Nanobody substitutions against a Catenibacterium esterase Ig-like domain protein

The target is an esterase Ig-like N-terminal domain-containing protein from an unclassified Catenibacterium, and the sequence shown may be just one domain of it.

Target sequence: MKHRGTQKVVVTGEDFGPAVKKTIIKLNQVIDLIDMNNLKVIEEKNGVLDEITGEEGIIRTEREIINAYISDEYGNKVNTASCYVAIELAISPSVGSPFIFHATTQLNNWCNPYRIYIYIYMVWMLIRILM

Starting nanobody (VHH): QVQLVESGGGLVQAGGSLRLSCAASGFTSDDNIMGWYRQAPGKQRELVAAIDDDGETFYADFVKGRFTISRGNAKNTVYLQMNSLSVEDTAVYYCATNEYTDGPGLLTAYWGQGTQVTVSS

Co-folded model of the target and the binder:
Amino acid sequence: MKHRGTQKVVVTGEDFGPAVKKTIIKLNQVIDLIDMNNLKVIEEKNGVLDEITGEEGIIRTEREIINAYISDEYGNKVNTASCYVAIELAISPSVGSPFIFHATTQLNNWCNPYRIYIYIYMVWMLIRILM
Amino acid sequence: QVQLVESGGGLVQAGGSLRLSCAASGFTSDDNIMGWYRQAPGKQRELVAAIDDDGETFYADFVKGRFTISRGNAKNTVYLQMNSLSVEDTAVYYCATNEYTDGPGLLTAYWGQGTQVTVSS
Repeated sequence: MKHRGTQKVVVTGEDFGPAVKKTIIKLNQVIDLIDMNNLKVIEEKNGVLDEITGEEGIIRTEREIINAYISDEYGNKVNTASCYVAIELAISPSVGSPFIFHATTQLNNWCNPYRIYIYIYMVWMLIRILM
Repeated sequence: QVQLVESGGGLVQAGGSLRLSCAASGFTSDDNIMGWYRQAPGKQRELVAAIDDDGETFYADFVKGRFTISRGNAKNTVYLQMNSLSVEDTAVYYCATNEYTDGPGLLTAYWGQGTQVTVSS
């Protein structure tokens, strides 16, 4: 079952534009340990499929997790149990942008759709969270 | 109520193969994650593999490419193909899923009764 819980993303301004660098999820229970090897982050967004023709469509990408930890509600690491998990994601000029360029307007617009799925594969928890 | 029924366990020699099946019913939604867990005597239950309704999969490190989780055509059946079995794979295998209830985000875990897998040398 997909869970649409409270989730925040941190969008940073890079030299190559905005990027989704971090997500903060609220779980329905308090936990004291998270292992990034038991997590998966899938980004699903409208994007350019063919650079020559400009064809658009849905692109599904597994994002690289660089760190994960128990956090407060603002995504700051804590040393105690909490219901919040922060997940830091690798970004680059080609990875993590929530924007798509529309050649007809020559402007960047928010991708529609733009979705982040957070998978947690733990003994007590099998969930997928949709942003 | 979600109900899960496992089948396909049995006795097999080391190096052999088995295919486990889990028939599920009672889901209120098509979007779910189903998993296989196992528990050997005196050990804690551990996640083996999981698959969601979109086909996204997870495998525990000890699987090392030997097992494949898949979903049937109707998406109410989940399979675990187990190849290259060793004695360490001997356990009761459980099908499991979670379902959110209406309200403050409670998880309800559903487990099958389990199917015994025994690997002899």

The site lies mostly on target strands. It includes an aromatic and hydrophobic stretch from Y117 to I127, the charged residues K40, E44, R60 and R128, and loops at the N-terminus and around N28. Numbering runs sequentially along each chain and follows no antibody scheme.

All structures and binding changes here are computed, not measured. Each mutant is made from and compared with the template, meaning the best design so far.

1. What does D31F+F58Y do? In the binder's CDR1, D31 touches target M1 and K2 and hydrogen bonds to the K2 backbone, while F58 in CDR2 rests against target Y121. Result: The modelled interaction gets much weaker, and the binder has no reliable placement. A lost hydrogen bond or a poorly accommodated hydroxyl could be responsible.

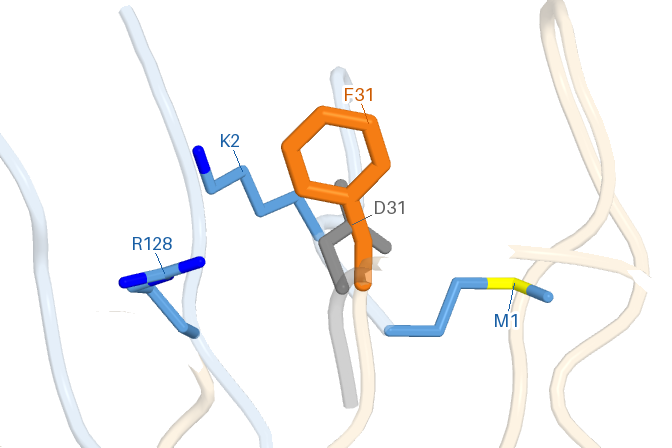
D31F near target M1, K2 and R128, with the old side chain in gray, the new one in orange and target residues in blue. Dashes in these pictures mark polar contacts in a single prediction; the text counts only contacts that most of the models share.

2. Binder G105, in CDR3, makes a backbone hydrogen bond to target N28. What happens with G105L? Result: The substitution is predicted to weaken binding, leaving the new contacts uncertain. Leucine adds bulk and restricts the backbone, which may disturb the loop's approach to N28.

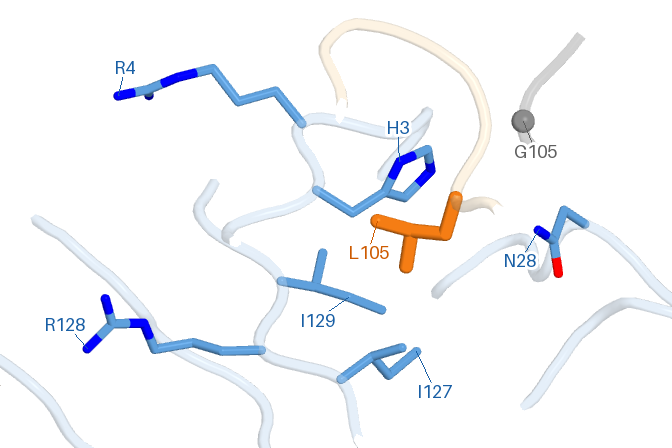
G105L with target H3, R4, N28 and I127.

3. How does E99L fare, given that this CDR3 glutamate has no steady contact with the target? Result: The modelled interaction gets weaker, and no dependable pose emerges. The contacts do not explain why.

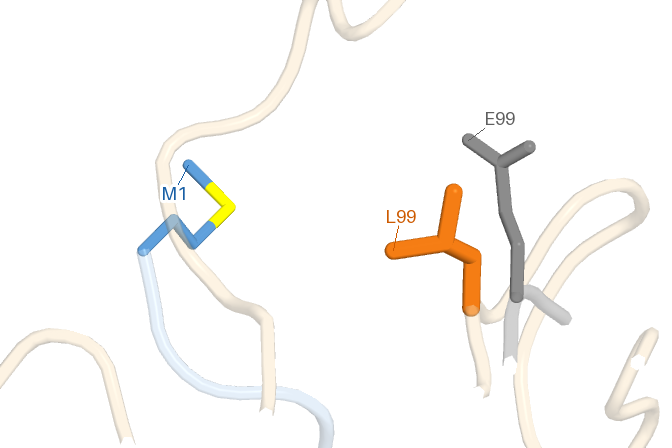
E99L with target M1.

4. What comes of D31Y+G105N, which replaces the binder residues that hydrogen bond to target K2 and N28? Result: Predicted binding weakens, with the complex poorly defined. Both new side chains can form hydrogen bonds, but perhaps not in the original geometry. Their separate effects are unknown.

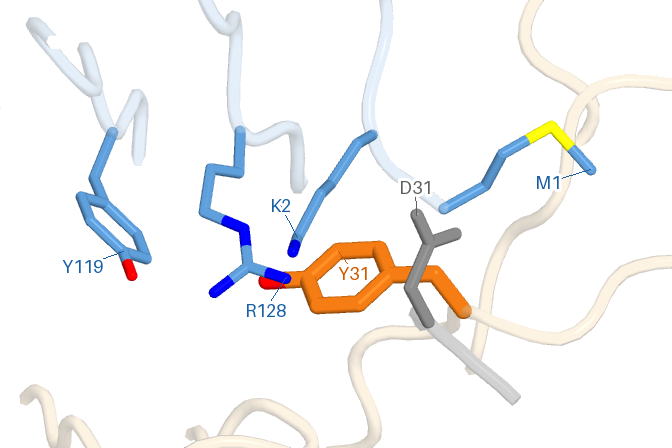
D31Y with target M1, K2, Y119 and R128.

5. In CDR2, E56 lies against target K40, I42 and Y119, forms salt bridges with K40 and R60, and sits near the like-charged E62. What does E56D change? Result: It is predicted to weaken binding greatly, and the binder cannot be placed with confidence. Aspartate keeps the charge but is one carbon shorter, so reach or packing may matter more here than charge.

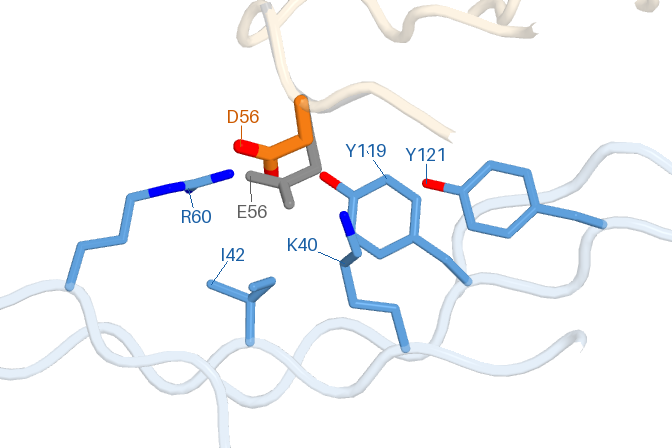
E56D with target K40, I42, R60 and Y119.

6. What does D31I do on its own, where the binder's aspartate meets target M1 and K2? Result: The modelled interaction weakens, and isoleucine's contacts are unresolved. Its side chain cannot hydrogen bond to the K2 backbone, a plausible cost in this template.

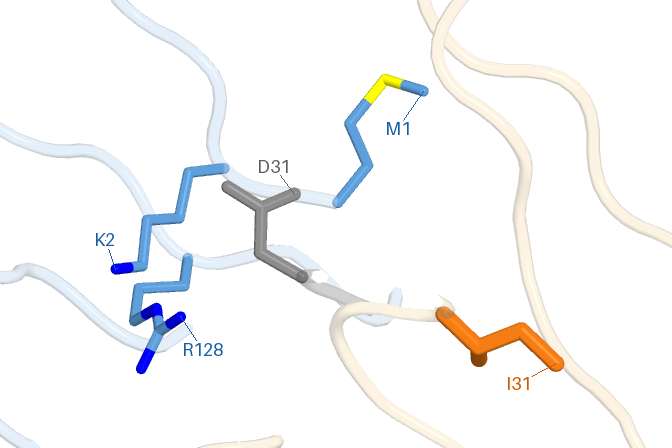
D31I with target M1, K2 and R128.

7. What about D31P+E56D, which alters both the contact with the target's N-terminus and the residue bridging target K40 and R60? Result: Computed binding is much weaker, with no trustworthy pose. E56D alone already causes a large loss, so proline's own effect cannot be read.

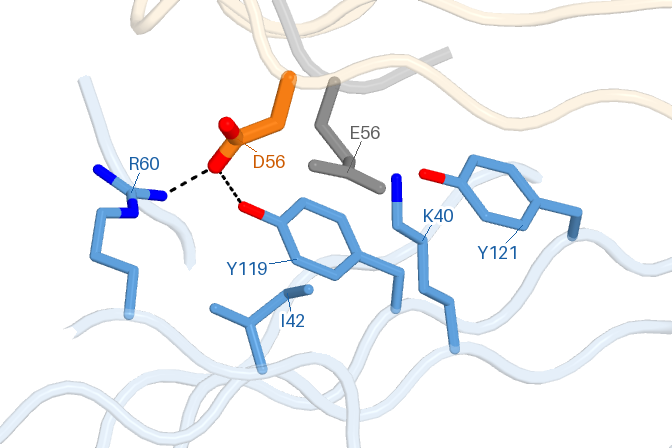
E56D with target K40, I42, R60, Y119 and Y121.

8. The CDR3 residue Y100 sits against target H3 and I127. How does the interface respond to Y100W? Result: The modelled interaction gets far weaker, and the docking becomes uncertain. Tryptophan is still aromatic, but its larger ring may not fit the space that tyrosine occupies.

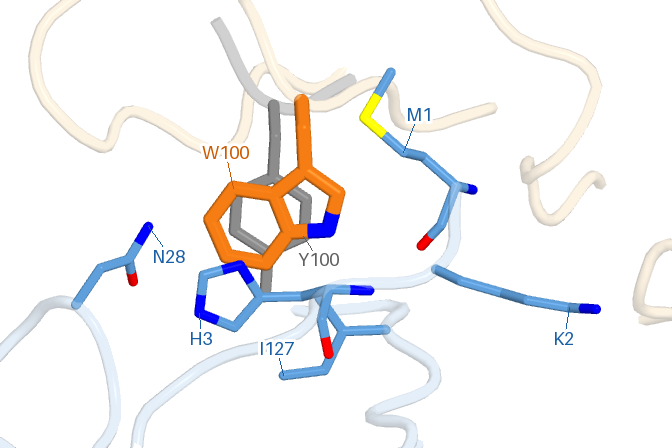
Y100W with target H3, N28 and I127.

9. In CDR2, D54 forms a salt bridge with target R128, and F58 contacts target Y121. What is the effect of D54L+F58L? Result: The pair is predicted to weaken binding sharply, and no clear arrangement is found. It removes both a charge and an aromatic ring, and either loss could matter.

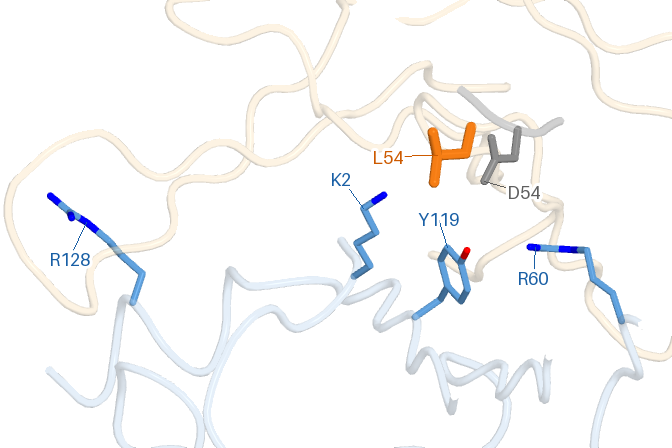
D54L with target K2, R60, Y119 and R128.

10. What follows from D54K+E56I? Binder D54 pairs with target R128, while E56 pairs with target K40 and R60 and touches I42 and Y119. Result: The modelled interaction gets much stronger, and this mutant becomes the template. K54 forms a salt bridge with target E44 and lies against Y117, despite the nearby positive R60. I56 keeps the packing against target I42 and Y119. Elsewhere, binder L106 gains contact with target N28, and binder D31 loses its contacts with M1 and K2. Isoleucine probably suits the hydrophobic patch and avoids repulsion from target E62, though neither substitution is tested alone.

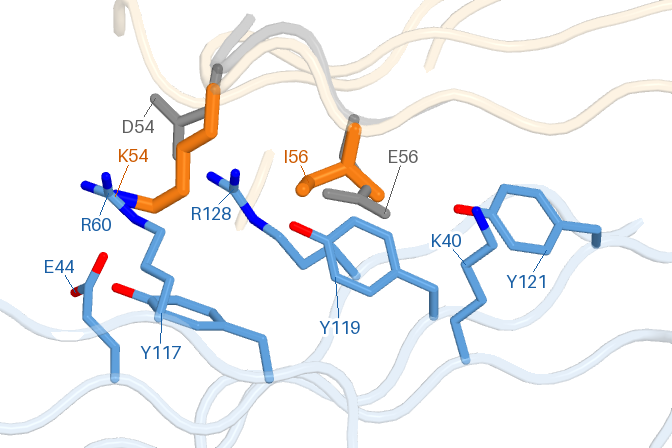
D54K+E56I with target K40, E44, R60, Y117 and Y119.

11. Binder I56 now covers target I42 and Y119, with F58 against target Y121. What does I56E+F58K do? Result: Predicted binding is far weaker, and the pose is unreliable. Two charged groups probably serve these hydrophobic contacts poorly, although their shares of the loss are unknown.

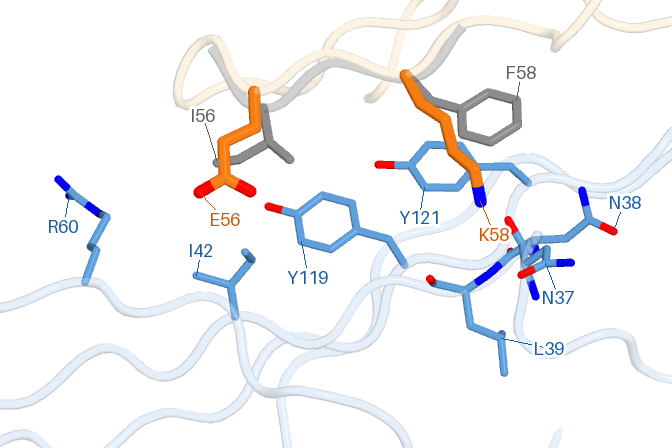
I56E+F58K with target I42, R60, Y119 and Y121.

12. In CDR2, D53 forms a salt bridge with target R128, while binder G105 now only grazes target N28. How does D53E+G105K compare? Result: The modelled interaction stays about the same, so the template is kept. E53 retains the salt bridge, and K105 just brushes target N28 and I127. The preserved charge pair and marginal lysine contacts may explain the tolerance.

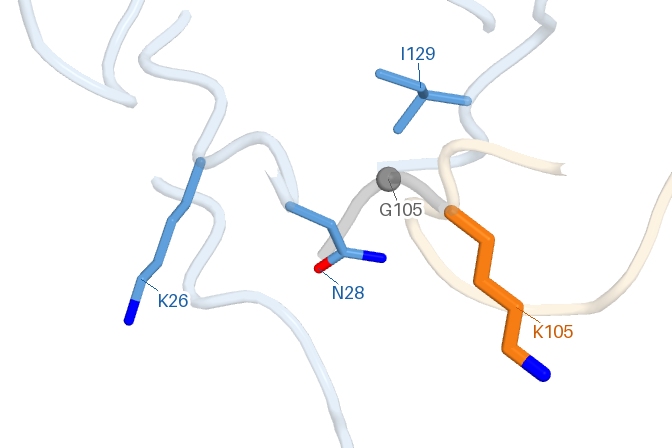
G105K with target K26, N28 and I129.

13. What happens with D53W+G103F, which replaces that acidic partner of target R128 and a CDR3 glycine with no consistent target contact? Result: Binding is predicted to weaken greatly, with no settled placement. Losing the salt bridge is a plausible cause, as is reshaping CDR3 with a bulky ring.

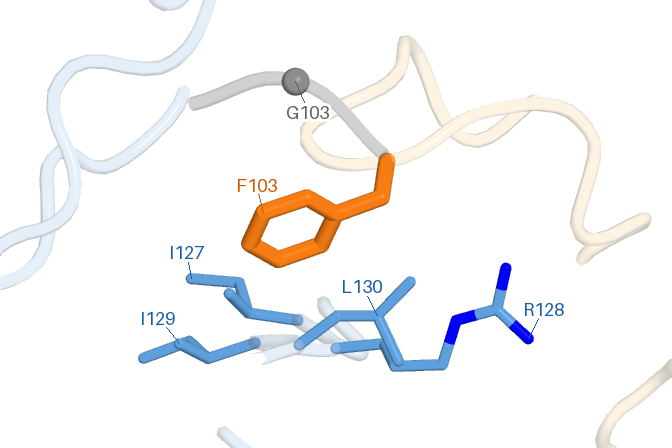
G103F with target I127, R128, I129 and L130.

14. In CDR3, G105 lightly touches target N28, and L106 packs against it. What does G105Q+L106G bring? Result: The modelled interaction gets stronger, and both substitutions enter the template. Q105 has no steady target contact, and G106 only skims N28. Binder I33 gains packing against target R128, while framework Y37 loses its hydrogen bond to the target M122 backbone. The local contacts explain little, but moving the glycine may let the loop settle differently.

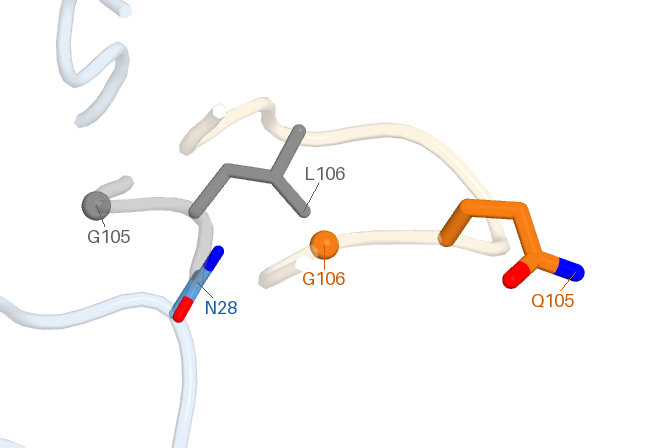
G105Q+L106G with target N28.

15. How does S29D+F58L fare, when S29 in CDR1 hardly reaches target M1 and F58 lies against target Y121? Result: Computed binding becomes much weaker, and the new contacts cannot be assigned. Every mutant so far that replaces F58 does poorly, suggesting that its ring matters, but each carries a second substitution.

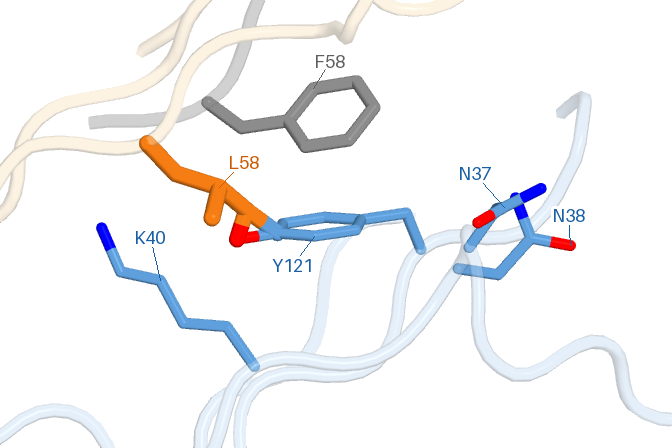
F58L with target N37, N38, K40 and Y121.

16. Binder Q105 makes no lasting contact with the target. What does Q105G do? Result: It is predicted to strengthen binding and is carried forward. The restored glycine has no steady contact either, so the benefit may come from backbone freedom. This template differs from mutant 10 only by L106G, which shows that substitution to be favorable in the model by itself.

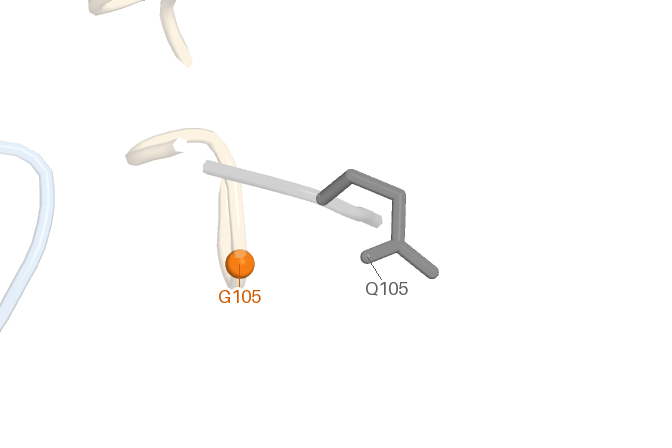
Q105G, with no target residue close enough to be drawn.

17. In CDR2, D52 touches and hydrogen bonds to target Y119 and forms a salt bridge with R128, while I56 contacts target I42 and Y119. What comes of D52N+I56Q? Result: The modelled interaction gets far weaker, without a credible pose. Neutralizing the aspartate and making position 56 polar could each undermine the contacts around Y119.

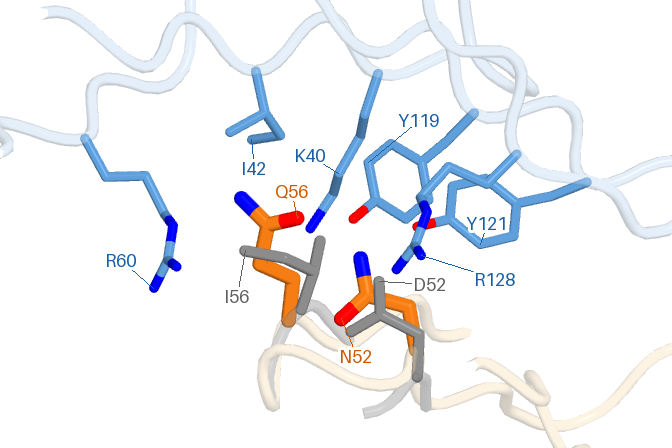
D52N+I56Q with target K40, I42, Y119 and R128.

18. What does I56S+Y100L do? Binder I56 meets target I42 and Y119, and Y100 now touches target H3, N28 and I127 and hydrogen bonds to the N28 backbone. Result: The pair is predicted to weaken binding greatly, leaving the binder's position in doubt. Serine offers less hydrophobic surface and leucine lacks tyrosine's ring and hydroxyl, so either may contribute.

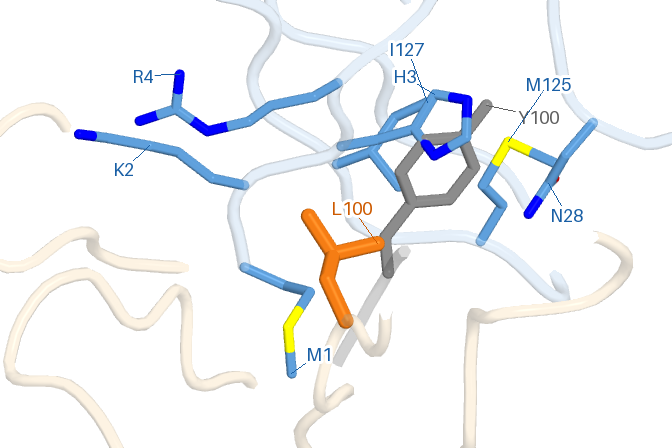
Y100L with target H3, N28, M125 and I127.

The best design overall is mutant 16, which differs from the start by D54K+E56I+L106G. Its predicted binding is much stronger than that of the start, and its interface is modelled with confidence.

Final sequence: QVQLVESGGGLVQAGGSLRLSCAASGFTSDDNIMGWYRQAPGKQRELVAAIDDKGITFYADFVKGRFTISRGNAKNTVYLQMNSLSVEDTAVYYCATNEYTDGPGGLTAYWGQGTQVTVSS

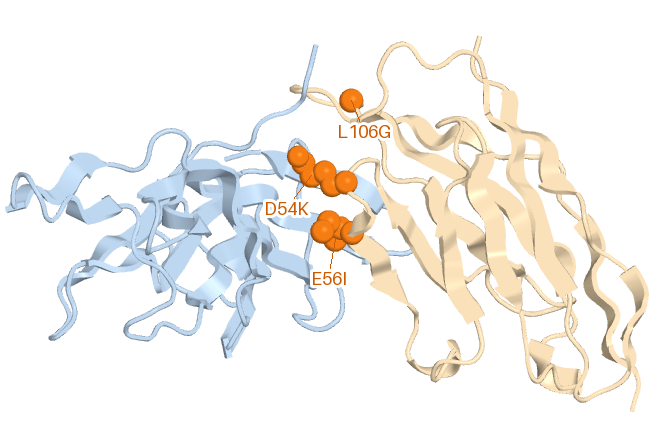
The whole final complex, with the target in pale blue, the binder in pale orange and the side chains that differ from the start as orange spheres.

The predictions favor a binder that covers the target's hydrophobic strands. Binder I33 meets target Y119 and L126 through R128, while binder L47, A50 and F58 gather around target Y121, and framework Y37 contacts target V123 and L126. In CDR2, they favor acidic side chains at 52 and 53 facing target R128, together with the combination of lysine at 54 for target E44 and isoleucine at 56 for target I42 and Y119.

In CDR3, the favored design has N98 hydrogen bonding to the target L126 backbone, tyrosine at 100 against target H3, N28 and I127, and L107 against target M125. Glycines are preferred at 105 and 106, with the binder backbone at 101 and 106 hydrogen bonding to target N28.

Single substitutions argue against aspartate at binder position 56, tryptophan at 100, leucine at 99, isoleucine at 31, and leucine or glutamine at 105, at least in the templates tested. Paired substitutions also suggest, less firmly, avoiding the loss of F58 or of the negative charges at 52 and 53, and avoiding a polar replacement for I56.